User: The target is NTF2-related export protein.

Target sequence: MDPVGIAEKSTEQFVQFFYGSYDKQRNALGNLYRDSSAILWNGNAFSGAQQYSEFLGRLPVSHHEIDVYDCHPITAMTNTQGATGILINVTGTVKYGDHPNKRTFSQTFILAPDEIQAGNYYVQSDNFRFV

Starting minibinder: QRVKGDRTVDLDDPGETDNYLDQLLISYKYTGNPKYLRDIYLVQNAAAGSPEIQRMVREVLAQQ

A model of the two together, with the target as the first chain:
């Protein structure tokens, strides 16, 4: 499977898991991040999995609806096994708790391939913004 | 008239301004970062001549 095809398949699986877990089992999201992960949430910086997981736990129950996503392999981030990084752009809406407003968001991920477990990725960068 | 805070918003568009203020409120509520509150006041100050925007700001500030 070529790098573009791998990125597309991996992205579909990641997007479904990420937003599904966000809405249904948010405490699982921390496993996607590392201590080195760089995270922005509406311009507010978080460093690493624990800090971001604690913040996410304070947010109300969420409902994400994904409008569109795109991805592209990042060949400069190729590991020793030939897996590439993935740039992902997502646009959708999110609703929090009983608040009636749906908020449009744009979110960019950089996924890095795991050096140990082939076929796994972790979130190296996550930039979430209301628009 | 455009204002630049957390993002650029066109104060001549009441729908865009209302959406922006709502986004700032939820961001302030859950991060505690004073920059979002500061940006609400930035809208208030920039739109001193707009009763509609002043009402929107009052409603947002009443919810915090």
């Amino acid at each position: 499977m070529d790098p573009v095809g791998i990125a597309e398949k991996s992205t579909e699986q990641f997007v479904q898991f990420f937003y599904g877990s966000y809405d249904k089992q948010r405490n699982a999201l921390g496993n996607l991040y590392r201590d080195s992960s760089a995270i922005l949430w509406n311009g507010n910086a978080f460093s690493g999995a624990q800090q971001y997981s604690e913040f996410l736990g304070r947010l109300p129950v969420s409902h994400h609806e994904i409008d569109v996503y795109d991805c592209h392999p990042i060949t400069a981030m190729t590991n020793t096994q030939g897996a590439t990084g993935i740039l992902i752009n997502v646009t959708g809406t999110v609703k929090y708790g009983d608040h009636p407003n749906k908020r449009t968001f744009s979110q960019t991920f950089i996924l890095a391939p795991d050096e140990i477990q082939a076929g796994n990725y972790y979130v190296q960068s996550d930039n979430f913004r209301f628009v | 008239q455009r204002v630049k805070g957390d993002r650029t918003v066109d104060l001549d568009d009441p729908g865009e301004t209302d959406n922006y203020l709502d986004q700032l409120l939820i961001s302030y509520k859950y991060t505690g970062n004073p920059k979002y509150l500061r940006d609400i006041y930035l809208v208030q100050n920039a739109a001193a001549g707009s009763p509609e925007i002043q009402r929107m700001v009052r409603e947002v500030l009443a919810q915090q």

Advisor: All structures and outcomes here are computed predictions, untested by experiment.

User: Does the binder lose or gain affinity with D22L and K35E?

Advisor: It loses predicted affinity, so the start remains the incumbent, the best design so far. Neither version has a reliable placement on the target, so contacts cannot explain why.

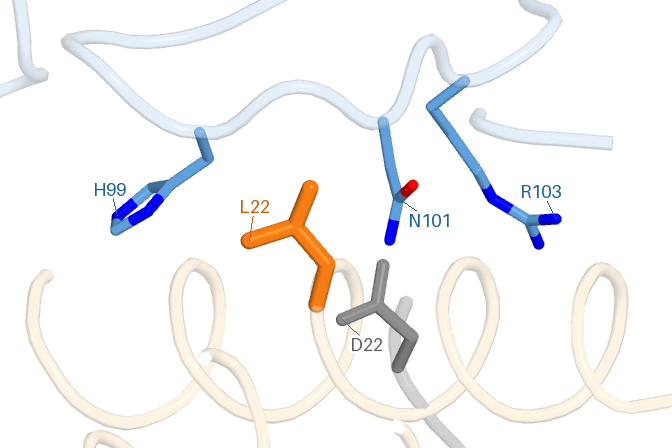
D22L near target His99, Asn101 and Arg103, with the old side chain gray, the new one orange and target residues blue. Dashes in these pictures mark polar contacts in a single prediction; the discussion ignores those that don't recur across predictions.

User: Is binding preserved, improved or reduced following I26F?

Advisor: Improved, as modelled, and I26F is kept. The binder now settles into a defined position, with Phe26 in helix 1 against target Trp41, Leu59, Pro60, Tyr96, Arg103 and Phe130. A flat ring probably fills this largely hydrophobic pocket better than branched isoleucine.

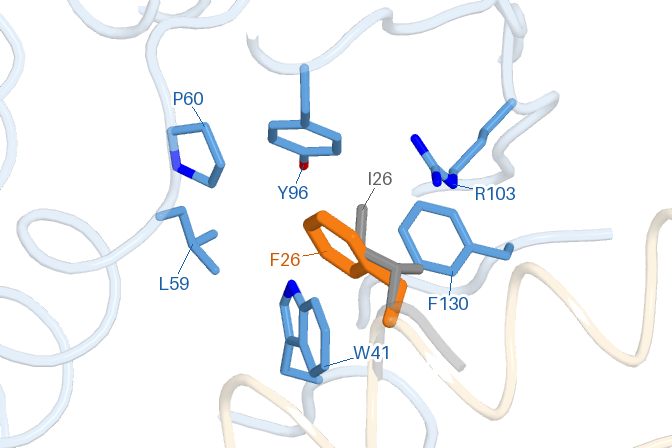
I26F among target Trp41, Leu59, Tyr96 and Phe130.

User: I'm considering ordering R7K with F26Y. Does it bind better or worse than the incumbent?

Advisor: Far worse; predicted binding drops. Binder loop residue Arg7 rests on target Val131 and Phe26 fills the pocket, but the variant has no dependable placement. Burying a hydroxyl may be costly, though either substitution could be responsible.

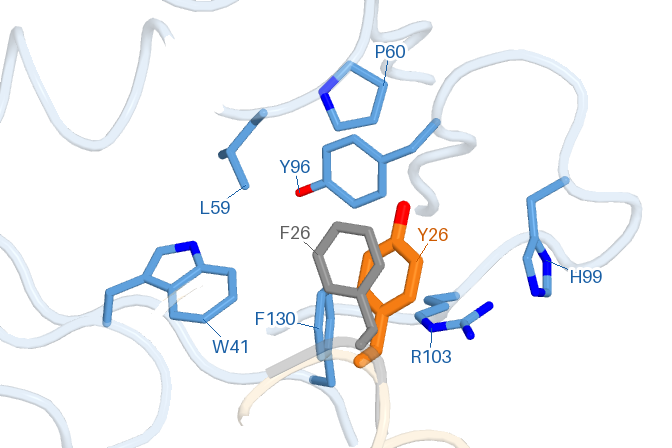
F26Y among target Trp41, Tyr96, His99 and Phe130.

User: How does the variant with Q23R, Y30F and K35L fare?

Advisor: It is predicted to fare far worse, with no clear docking. In the incumbent, Gln23 and Lys35 hydrogen-bond to the target backbone at Val131 and Gly43, while Tyr30 lies against target Arg58, Leu59 and Pro60. The three effects cannot be separated.

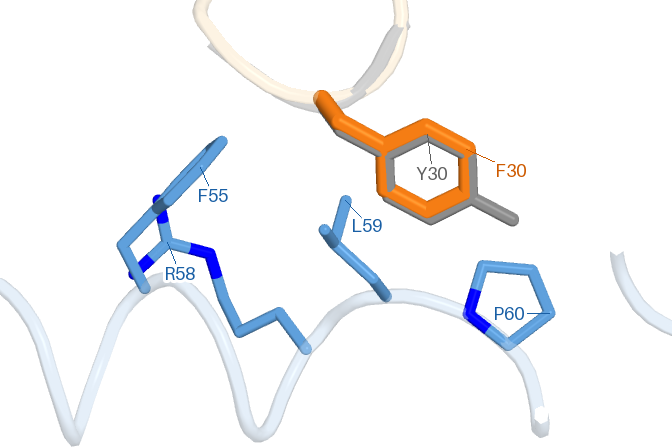
Y30F beside target Phe55, Arg58, Leu59 and Pro60.

User: What happens to affinity when D22K is introduced?

Advisor: Predicted affinity falls sharply. Asp22 in binder helix 1 forms a salt bridge with target Arg103, whereas the lysine variant finds no settled position. A positive charge here probably repels that arginine.

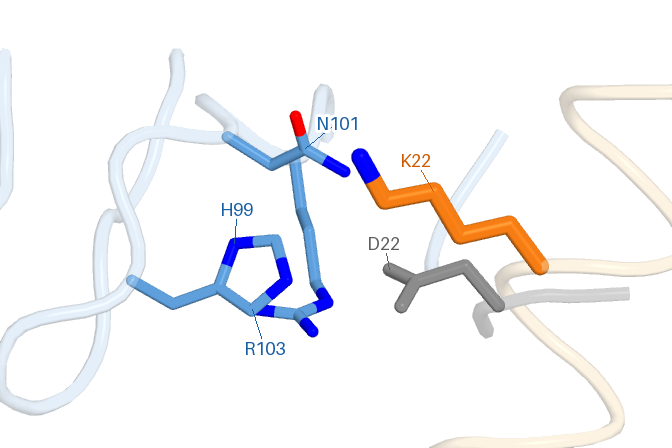
D22K overlaid on the earlier design's pose, near target His99, Asn101 and Arg103.

User: Does S27Y make this a weaker binder?

Advisor: No, computed binding is about unchanged, and the incumbent stays. Binder Ser27 touches only target Trp41; tyrosine adds Phe130 and a hydrogen bond to Asn42. However, binder Asp6, Arg7 and Gln23 lose contacts, perhaps cancelling the benefit.

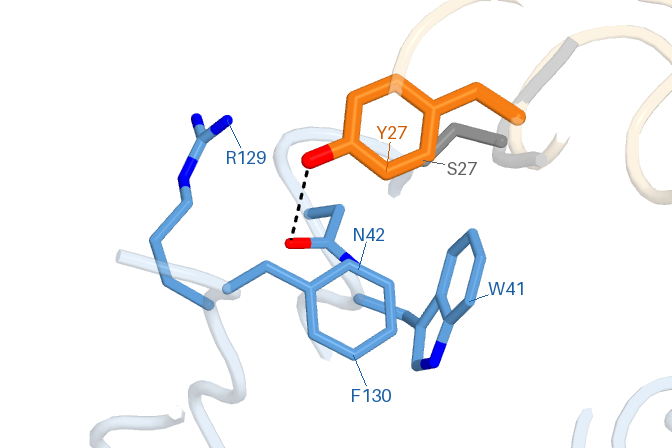
S27Y beside target Trp41, Asn42 and Phe130.

User: Does R7L with Y30K lose or gain affinity?

Advisor: It loses a great deal of predicted affinity and no longer docks convincingly. Lysine may be a poor replacement for the binder's ring against target Arg58, Leu59 and Pro60, but binder Arg7, which touches target Val131, changes too.

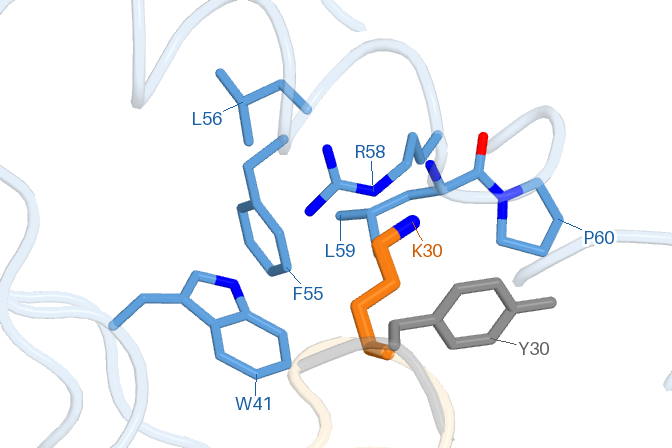
Y30K overlaid on the earlier design's pose, near target Arg58, Leu59 and Pro60.

User: Is binding preserved, improved or reduced following Q23D and E59K?

Advisor: Improved in the prediction, and both carry forward. Binder Asp23 keeps glutamine's contact with target Phe130 and trades the Val131 hydrogen bond for a salt bridge with Arg103. Binder Arg7 and Asp22 also gain hydrogen bonds. Position 59, in binder helix 3, has no lasting contact either way, so the new charge pair is the likelier cause.

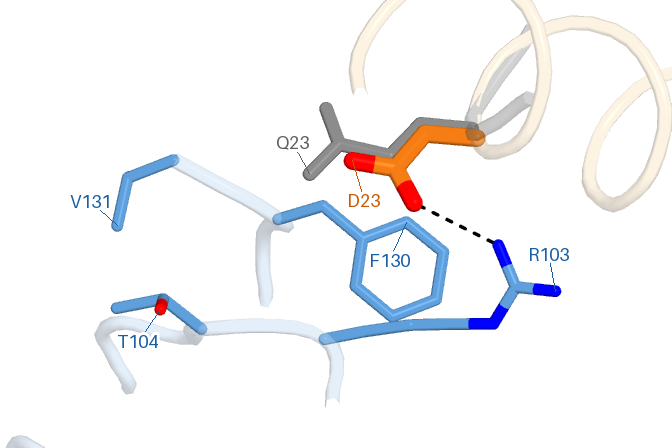
Q23D near target Arg103, Phe130 and Val131.

User: If I order S27L with Y36F, should it bind better or worse?

Advisor: Better; predicted binding improves, making this the incumbent. Binder Leu27 reaches beyond target Trp41 to Asn42 and Phe130. In binder helix 2, Phe36 stays against target Asn44 but gives up tyrosine's hydrogen bonds to Asn42 and Asn44. Added nonpolar contact may outweigh those losses, though neither substitution is tested alone.

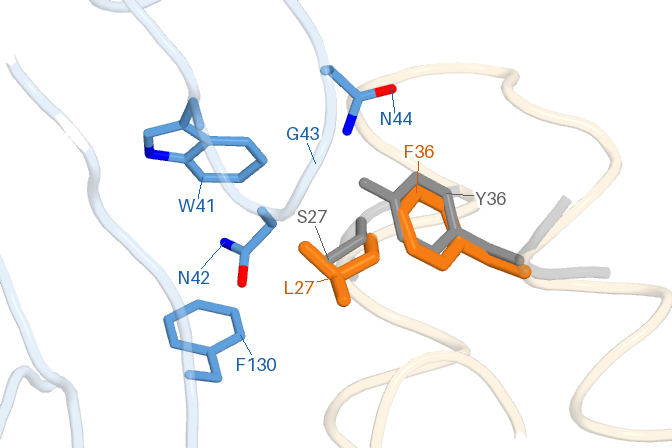
S27L and Y36F near target Trp41, Asn42, Asn44 and Phe130.

User: How does D22A with T31R fare?

Advisor: Far worse, as modelled. Binder Ala22 touches target Pro100 but loses aspartate's bonds to Asn101 and Arg103. Further along binder helix 1, Arg31 gives up threonine's contact with target Trp41, keeps Phe55 and adds Asn44 and Phe46. The contacts do not settle which change hurts.

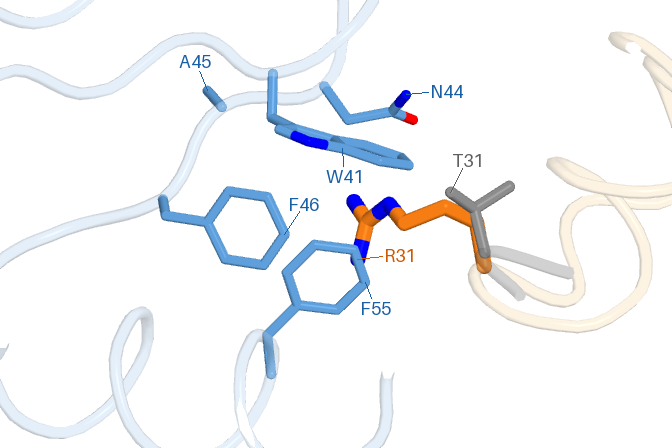
T31R among target Trp41, Asn44, Phe46 and Phe55.

User: What happens to affinity with D22W, L27S and K35Q?

Advisor: Predicted affinity rises, and all three are kept. Binder Trp22 exchanges aspartate's polar bonds for contact with target Pro100, Ser27 returns to touching only target Trp41, and Gln35 loses lysine's glancing contacts. Binder Asp18, Asn19 and Phe26 gain contacts with target Asn101, Arg103 and Leu59, respectively. A broad ring against proline plausibly helps, but the credit belongs to the set.

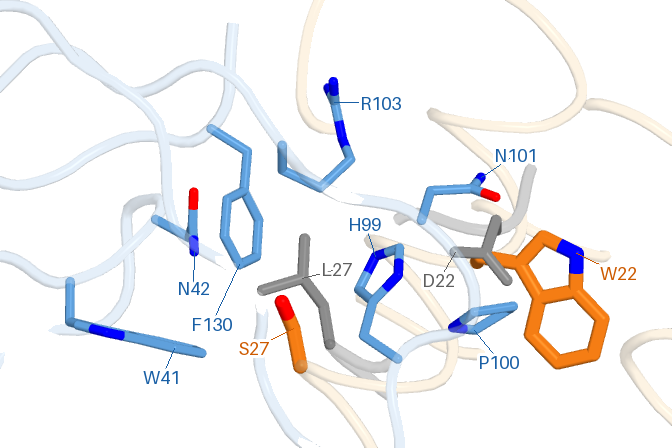
D22W and L27S near target Trp41, Pro100 and Arg103.

User: Does F26Y alone weaken binding?

Advisor: Yes, it is predicted to be much weaker. Binder Tyr26 hydrogen-bonds to the backbone of target Asp98 and abandons Trp41, Leu59, Pro60, Tyr96 and Phe130. The hydroxyl seems to draw the ring out of its pocket.

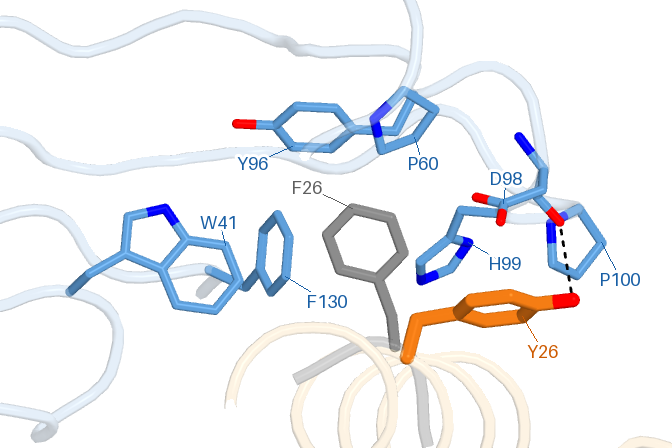
F26Y near target Trp41, Asp98, His99 and Pro100.

User: Does reverting with D23Q and F26I lose or gain affinity?

Advisor: It loses heavily in the prediction, with no reliable placement. The binder gives up both its charge partner for target Arg103 and its pocket-filling ring, and probably misses both.

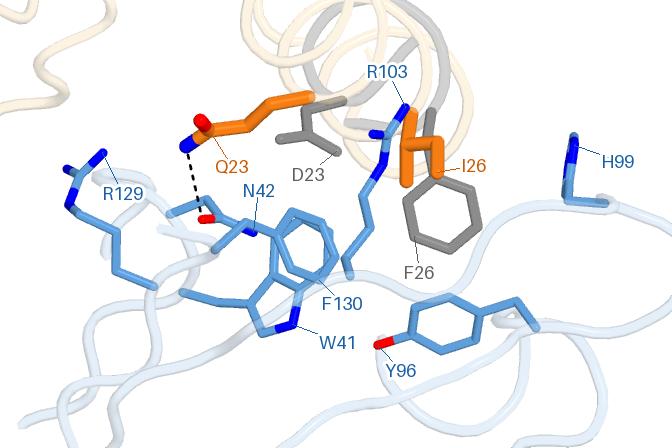
F26I and D23Q near target Trp41, Tyr96, Arg103 and Phe130.

User: Is binding preserved, improved or reduced following K29P?

Advisor: Greatly reduced, as computed. Binder Lys29 forms a salt bridge with target Asp98, while proline makes no lasting contact. Proline may also distort helix 1, consistent with binder Asp18 and Asn19 losing their hydrogen bonds to target Asn101.

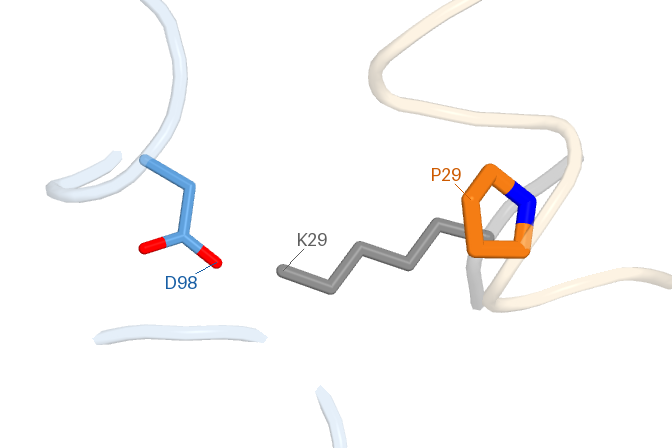
K29P beside target Asp98.

User: Suppose I order R7M with F36W. Does it bind better or worse?

Advisor: Far worse; predicted binding drops and docking becomes uncertain. Removing binder Arg7 from near target Arg103 should ease repulsion, so tryptophan may be too bulky where binder Phe36 meets target Asn42 and Asn44. Neither change is isolated, however.

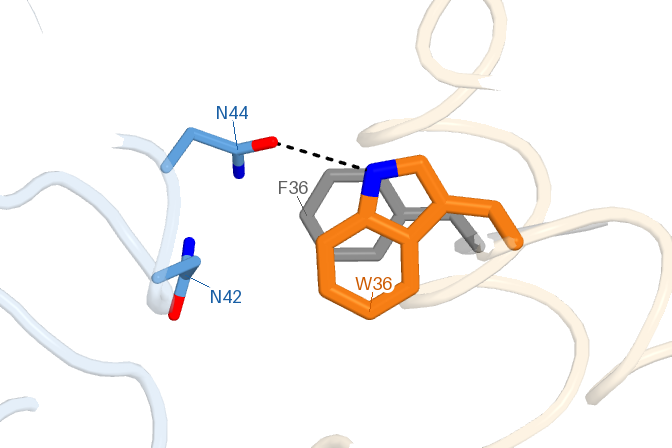
F36W beside target Asn42 and Asn44.

User: How does N19Q with F36M fare?

Advisor: Much worse, by prediction. In binder helix 1, the longer Gln19 hydrogen-bonds to target Arg103 instead of Asn101, which also loses its bond to binder Asp18. Binder Met36 keeps target Asn42 but loses Asn44. Both sites may depend on side-chain shape.

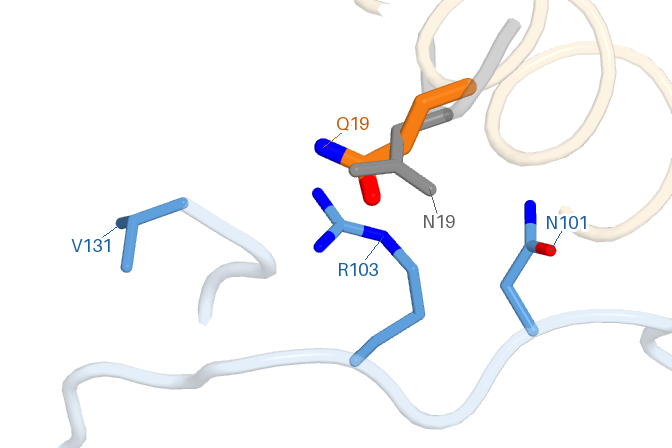
N19Q near target Asn101, Arg103 and Val131.

User: What happens to affinity with D23L and F26D?

Advisor: Expected affinity falls steeply, and no clear binding position remains. Leucine cannot reproduce binder Asp23's bonds to target His99 and Arg103, and a charge in place of the ring probably suits the hydrophobic pocket poorly.

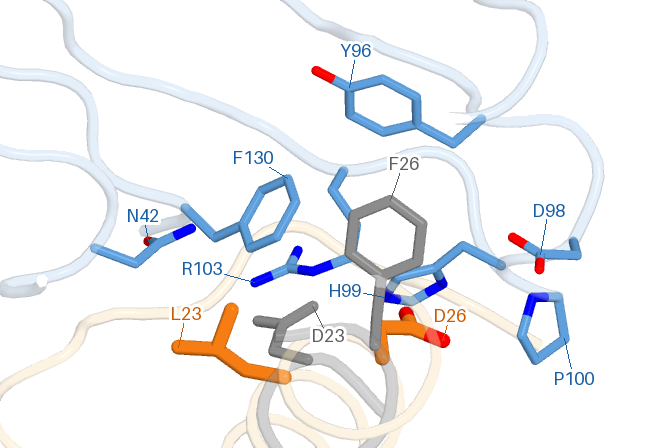
F26D and D23L overlaid on the earlier design's pose, near target Tyr96, His99, Arg103 and Phe130.

User: Do D6W and Y30Q make a weaker binder?

Advisor: Yes, far weaker in the model. In the binder loop, Trp6 adds contacts with target Asn42 and Phe130 but loses aspartate's salt bridge to Arg129. Binder Gln30 shifts toward target Trp41 and Phe55, losing tyrosine's hydrogen bonds to Arg58 and Asp98. The new contacts apparently fail to compensate.

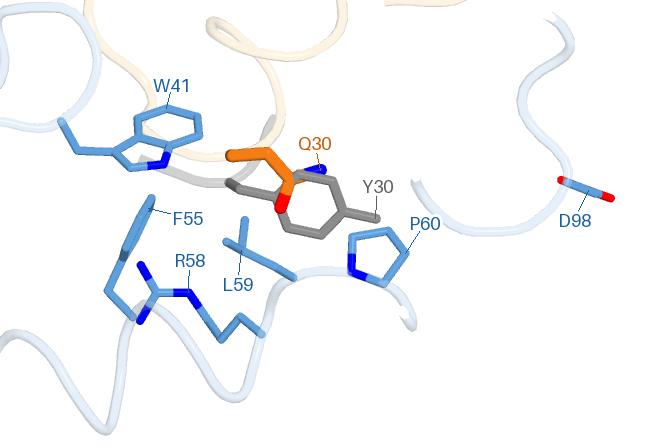
Y30Q among target Trp41, Phe55, Arg58 and Asp98.

User: Does combining D23Q, F26I and F36Y lose or gain affinity?

Advisor: It loses much of its predicted affinity and has no settled placement. Restoring the binder tyrosine that once hydrogen-bonded to target Asn42 and Asn44 does not rescue the other two reversions.

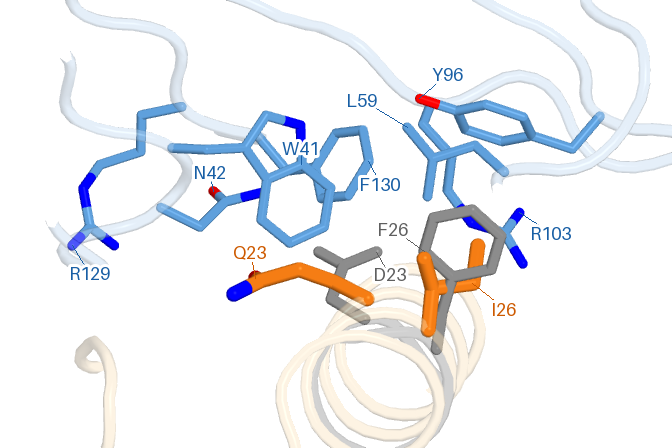
F26I and D23Q among target Trp41, Leu59, Arg103 and Phe130.

User: Which design is best overall, and what does this target want?

Advisor: The best carries D22W, Q23D, I26F, K35Q, Y36F and E59K. It is predicted to bind far better than the start, with a confidently modelled interface.

Final sequence: QRVKGDRTVDLDDPGETDNYLWDLLFSYKYTGNPQFLRDIYLVQNAAAGSPEIQRMVRKVLAQQ

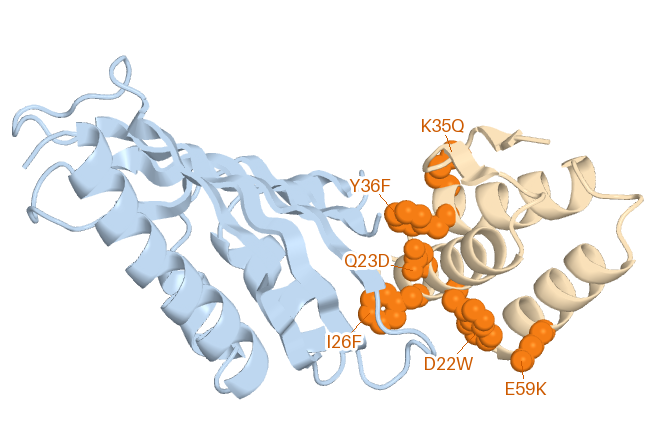
The final complex, with the target pale blue, the binder pale orange and side chains that differ from the start as orange spheres.

The predictions favor a binder helix anchored by Phe26 in the target pocket around Trp41, Leu59, Tyr96 and Phe130. They favor rings on either side, with binder Trp22 on target Pro100 and binder Tyr30 along target Arg58 to Pro60. Complementary charges surround these: binder Asp23, Lys29 and Asp6 pair with target Arg103, Asp98 and Arg129, respectively. The binder's short polar Asn19 and Thr31 and aromatic Phe36 complete the edges, while position 27 tolerates several sizes. Many of these preferences rest on combined substitutions. The clearest things to avoid in the binder are tyrosine or isoleucine at 26, lysine at 22 and proline at 29.